Student: The target is a NUDIX hydrolase from an Anaerolineae bacterium: MRQNAFPGYKKGNTPMLEPWTQLGSQDVFRNRWLHVTVDRFRLPNDQEYEYTTIRRDAAGVGVMLLDGENRLLLEREFRPPVAEVLYQIPGGLANGDEDPADCIRRELEEETGYVAGELRYLGTFFNNPASSNSQCLIYLCRDFKAGGTVHRDAAEFMTFDWHDLDWVKARVLDGTIRDRVVVCGLAYLWLAGEIR

The starting nanobody, numbered sequentially along its chain, is: EVQLVESGGGLVQAGGSLRLFCAASGFDFSASLMAWLRQAPGKRREWVALIVDGGSPLYAKSVKDRFTISRDNAKNTVSLQMNSLKPEDTAIYFCAKADILVNPSVSSWGQGTQVTVSS

Backbone model:
Amino acid sequence: MRQNAFPGYKKGNTPMLEPWTQLGSQDVFRNRWLHVTVDRFRLPNDQEYEYTTIRRDAAGVGVMLLDGENRLLLEREFRPPVAEVLYQIPGGLANGDEDPADCIRRELEEETGYVAGELRYLGTFFNNPASSNSQCLIYLCRDFKAGGTVHRDAAEFMTFDWHDLDWVKARVLDGTIRDRVVVCGLAYLWLAGEIR
Amino acid sequence: EVQLVESGGGLVQAGGSLRLFCAASGFDFSASLMAWLRQAPGKRREWVALIVDGGSPLYAKSVKDRFTISRDNAKNTVSLQMNSLKPEDTAIYFCAKADILVNPSVSSWGQGTQVTVSS
């Protein structure tokens, strides 16, 4: 005697996943940094369900900056929510005031003094789709020059160093690099054939 | 060679709607970042919307909630639905392949389609 796998499945008939129907949304917290809603949905089985979501109007953008020796530029910055100094790539928030590429160029110059030329799109991912609609776009830049203007806010304490990609890969594998943007960016570089 | 052909432009009253289309060929469309840009008389070309396969579209603030970008990978087309049009939306609209950005422009775009919004 074989047990049934999952209720509602029939052999030879694979149901298509359906989007839920949103019935409403209520703000439960909002300030200049955070927007939280409780959204009401109708499930495919006609039941109602409440889902809590962190809303973002802006997309993250990041740049994988590779030099002539194929070294990656990483920043180090303290992140209060996890109370750690993390390795990250240069980047910012694209909020619709400017083209995402212009945002990347401005953020890179302000943080590092490098002026980007050609930028190549690598990929996009959702940061945490179980709780938020936020996403991140990753670009590759091999075409850059020093001599731009550094302009950091008073609360921005960060350092930048070039790292061999073999070093970066090893630090991802040993848990030293735990920022998802670096890991996804490295994966995009490999999948796009930009690195081995 | 990359080919991008825009259509669907025209004259419309303020508050009206138009739908633009872009037919694409000569590249791996499903793997590409696609965009709409526009250029009004006497102004620099500006971005309007971006779309990737599998990600949420991004919009300039001036068009957010009025314009919708979409793509059909089976037909190699990008569309721009423009609702609640304003006279300041008057421009030539360009479809672009935005995978490679060359200071500060995209590397490939079409001939454009004129949109004119009368008050």

Tutor: All structures and binding effects here are computed estimates, untested by experiment.

Student: Binder V106, in CDR3, has no steady target contact. Is V106Y worth pursuing?

Tutor: Yes, it is predicted to bind better and becomes the running best. The tyrosine hydrogen-bonds to target loop residue D99, probably bridging a gap that valine cannot.

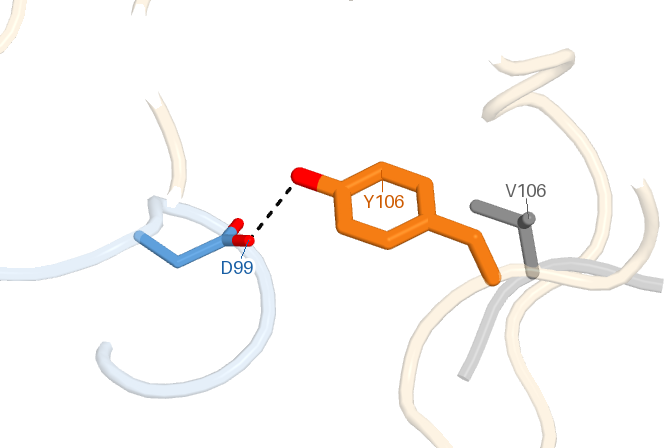
V106Y beside target D99, with the old side chain gray, the new one orange and the target blue. In every panel, a dashed line is a polar contact in that particular model; the description keeps to bonds found in a majority of the models.

Student: Binder L50, in CDR2, grazes target P100 and L137. Does L50W weaken or strengthen the association?

Tutor: It strengthens it greatly in the prediction and is carried forward. Tryptophan packs against target P100, A101, L137 and Y139, apparently filling space between helix and strand. Binder A98 also gains a backbone hydrogen bond to target Y139.

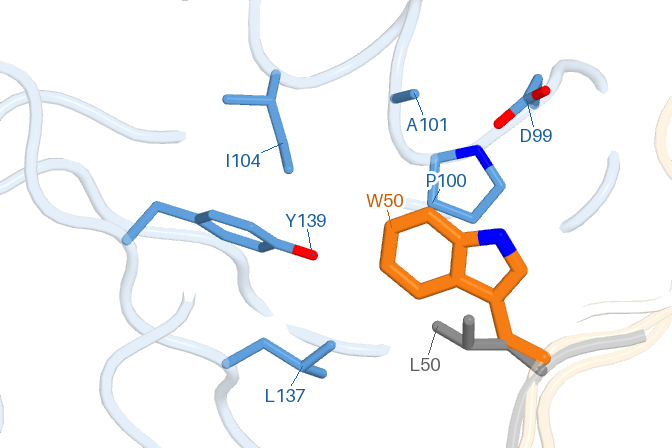
L50W with target P100, A101, L137 and Y139.

Student: Binder L33, in CDR1, rests against target Y121. What happens with L33F?

Tutor: Predicted binding falls sharply, and no reliable pose emerges. The rigid ring may not fit where leucine does.

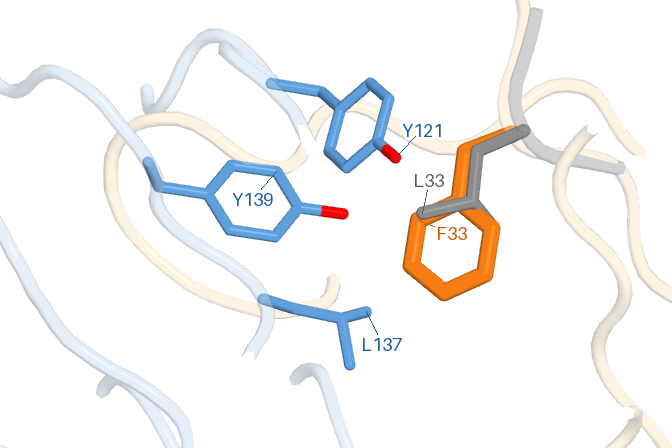
L33F overlaid on the earlier pose, near target Y121, L137 and Y139.

Student: Binder W50 covers that helix and strand patch, while binder D99, in CDR3, shares a backbone hydrogen bond with target Y121. Is W50V/D99W likely to reinforce the interaction?

Tutor: No, it is predicted to undermine it badly, leaving the placement uncertain. Valine may give up tryptophan's packing, but either mutation could be responsible.

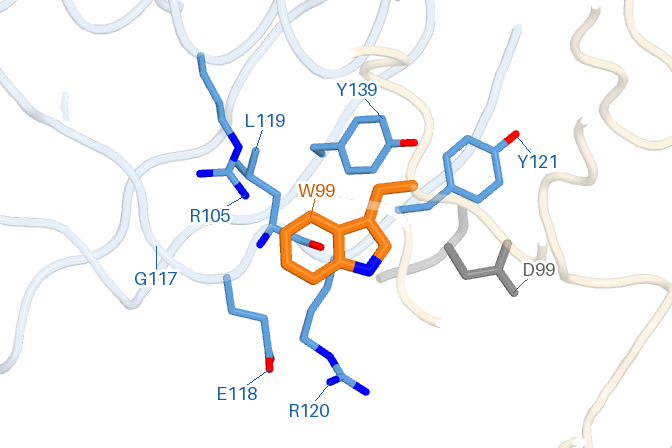
D99W overlaid on the earlier pose, near target L119, R120 and Y121.

Student: Binder V52, in CDR2, contacts target strand residue T124. Does V52W improve on the running best?

Tutor: No, modeled binding declines steeply, without a convincing pose. Tryptophan is probably too bulky here.

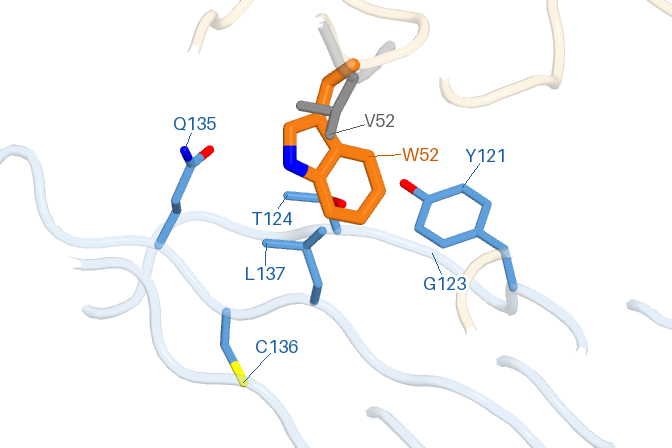
V52W overlaid on the earlier pose, near target Y121, T124 and L137.

Student: Binder W50 touches target P100, A101, L137 and Y139. Is W50M worth pursuing?

Tutor: No, it is expected to bind far worse. Methionine retains only target P100, binder W47 loses its packing on target G96, and binder A98 loses its hydrogen bond. A flexible chain apparently cannot replace the broad ring, which may also steady its neighbors.

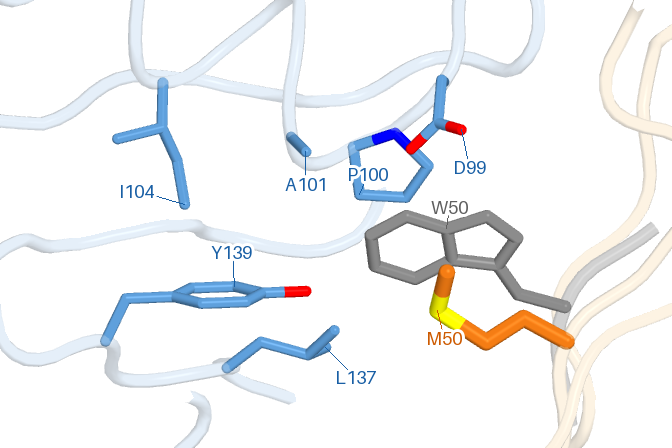
W50M with target P100, A101, L137 and Y139.

Student: Binder G54, in CDR2, brushes target F126. Does G54P weaken or strengthen the association?

Tutor: Neither, by the prediction, so glycine stays. Proline only skims target T124 and F126, probably too lightly to matter.

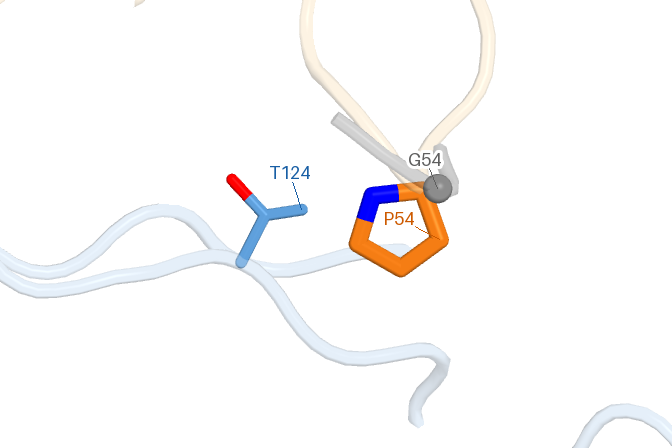
G54P beside target T124.

Student: What happens when that same lightly touching glycine is mutated in G54Y?

Tutor: Computed binding drops heavily. There is no dependable pose, so contacts do not explain why tyrosine fares so much worse than proline.

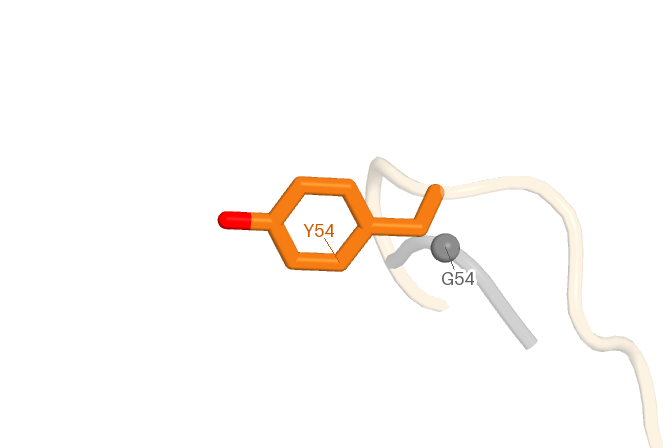
G54Y, with no target residue close enough to be drawn.

Student: Binder I100, in CDR3, lies against target E118 and R120. Is I100R likely to reinforce the interaction?

Tutor: No, the predicted interaction is much weaker, with no settled pose. Arginine could in principle pair with target E118, but repulsion from R120 or the loss of compact packing may outweigh that.

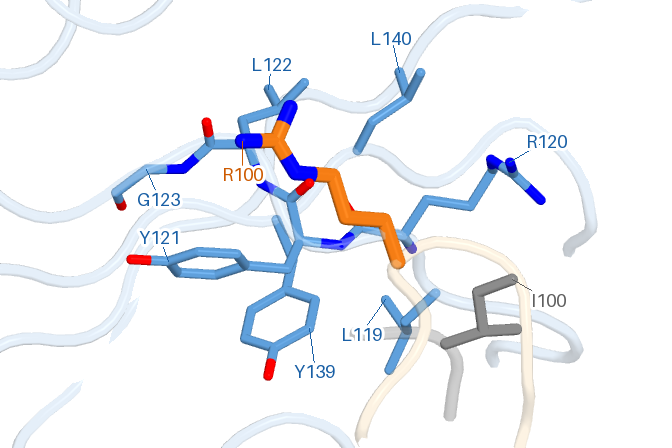
I100R overlaid on the earlier pose, near target L119, R120 and Y121.

Student: Binder V52 meets target T124, and binder D99 bonds to the backbone of target Y121. Does V52Y/D99F improve on the running best?

Tutor: No, predicted binding is far poorer and the pose unresolved. Crowding at position 52 would agree with V52W, though this variant cannot separate the two mutations.

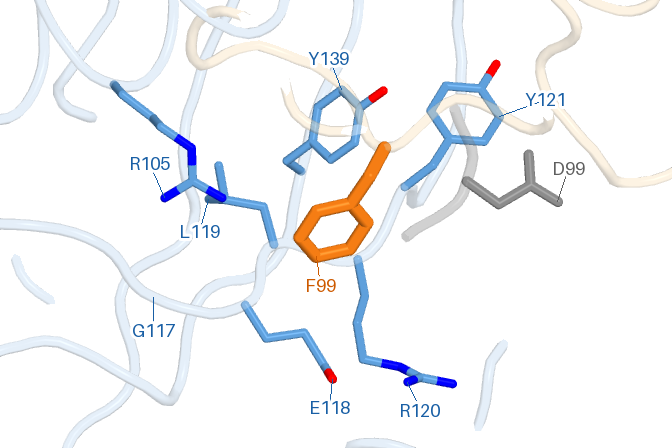
D99F overlaid on the earlier pose, near target L119, R120 and Y121.

Student: Binder W50 sits on the patch around target P100, and binder I100 on target E118 and R120. Is W50L/I100G worth pursuing?

Tutor: No, it is predicted to bind far worse and lacks a trustworthy pose. Both mutations shrink packing side chains, and glycine may also loosen CDR3.

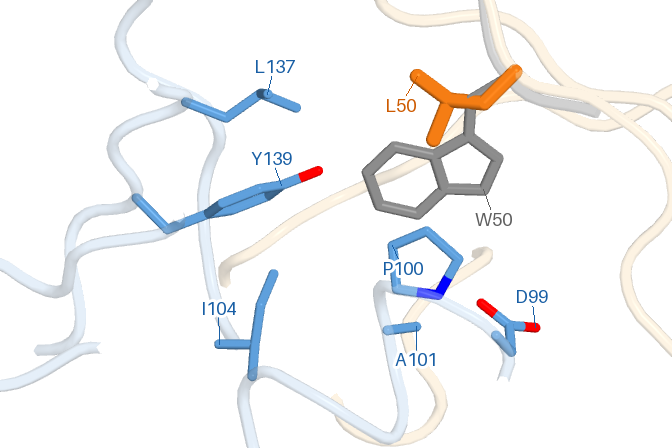
W50L overlaid on the earlier pose, near target P100, A101, L137 and Y139.

Student: Binder D53, in CDR2, and P104, in CDR3, make no lasting target contact. Does D53P/P104S weaken or strengthen the association?

Tutor: It strengthens the modeled association, and both mutations join the running best. Binder P53 packs against target Y121, while S104 grazes target D102 and R105. Binder S56 still hydrogen-bonds to target Q135, though no longer through its backbone, and binder N103 loses its packing on target R105. Proline's new contact may help, but neither mutation can be credited alone.

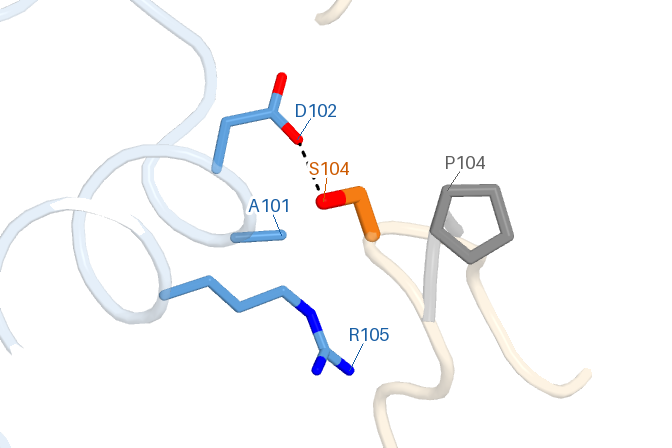
P104S with target A101, D102 and R105.

Student: Binder D99 pairs with the backbone of target Y121, and binder N103 lightly touches target R105, A116 and G117. What happens with D99G/N103L?

Tutor: Binding is expected to fall a long way, and no clear pose forms. Glycine might make the paired backbone too flexible, or leucine might suit its partly polar surroundings poorly.

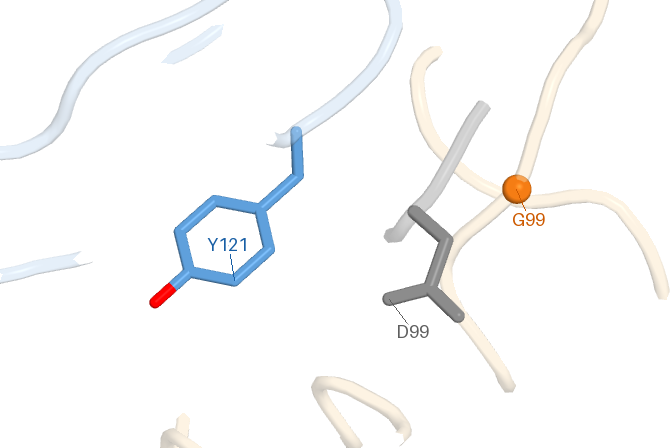
D99G beside target Y121.

Student: Is W50F/D99L likely to reinforce the interaction? It alters the binder's ring on the target P100 patch and the residue paired with target Y121.

Tutor: No, it severely undermines predicted binding and yields no firm pose. Phenylalanine may cover too little surface, or the binder's aspartate may matter beyond its backbone bond.

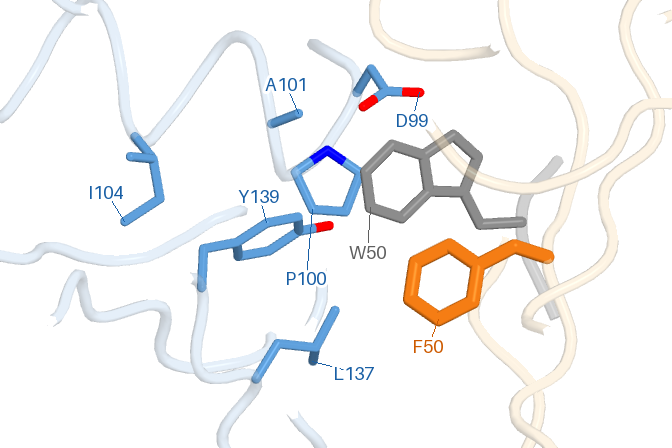
W50F with target P100, A101, L137 and Y139.

Student: Binder Y106 packs against target D99 and hydrogen-bonds to it. Does Y106F improve on the running best?

Tutor: No, computed binding declines greatly. Phenylalanine loses the hydrogen bond and scarcely touches target D99. Since only the hydroxyl is removed, that group probably accounts for much of tyrosine's advantage over valine too.

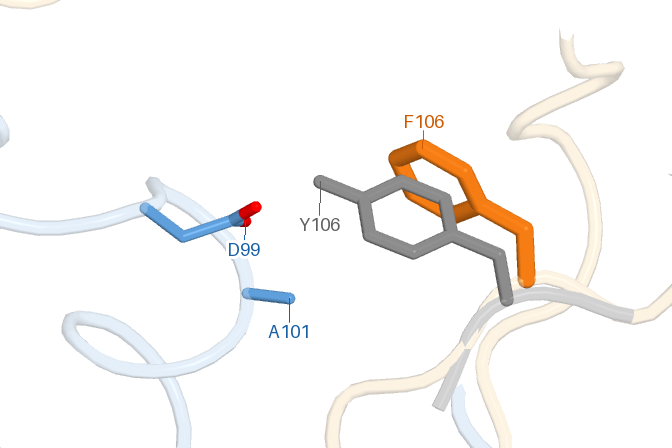
Y106F with target D99 and A101.

Student: Binder S104 brushes target helix residues D102 and R105. Is S104I worth pursuing?

Tutor: No, it is predicted to bind worse. Isoleucine, like the earlier proline, makes no steady contact. Small, polar serine may better suit these charged neighbors.

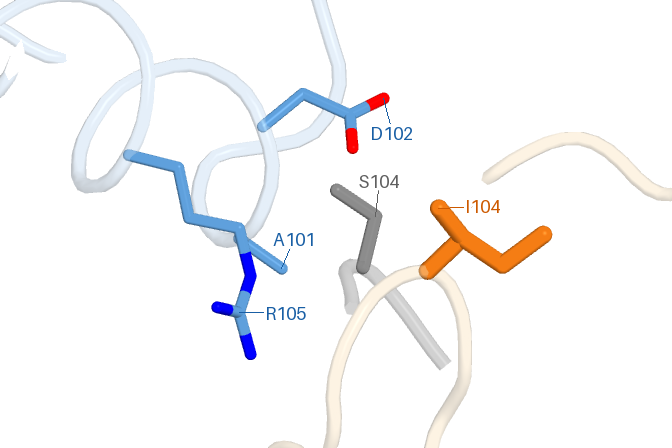
S104I with target A101, D102 and R105.

Student: Which design is best overall?

Tutor: The one carrying L50W/D53P/P104S/V106Y, which has a confidently modeled interface and far better predicted binding than the start: EVQLVESGGGLVQAGGSLRLFCAASGFDFSASLMAWLRQAPGKRREWVAWIVPGGSPLYAKSVKDRFTISRDNAKNTVSLQMNSLKPEDTAIYFCAKADILVNSSYSSWGQGTQVTVSS

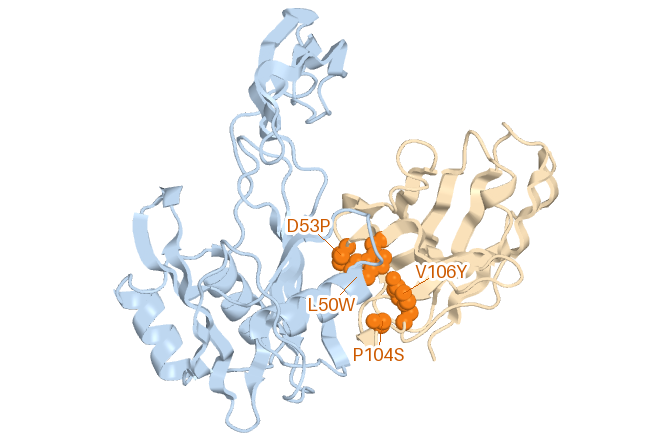
The final complex, with the target pale blue, the binder pale orange and side chains that differ from the start as orange spheres.

Student: What does this target want from a binder?

Tutor: The predictions favor tryptophan at binder position 50, spanning target P100, A101, L137 and Y139, and tyrosine at 106, offering its hydroxyl to target D99. They also favor proline at 53 together with serine at 104, and moderate aliphatic side chains at 33, 52 and 100 against the target's strands.

In the model, binder D99 and L101 pair backbone to backbone with target Y121 and L119. The framework contributes too, although no variant probes it: binder W47 packs along target G96 and E98 to P100, and binder K61 and K64 form salt bridges with target D97 and D57, respectively.

The predictions argue against bulky aromatics at binder positions 33, 52 and 54, arginine at 100, isoleucine at 104, shrinking W50 or removing Y106's hydroxyl. Keeping binder D99 is prudent, though its replacements appear only alongside other mutations.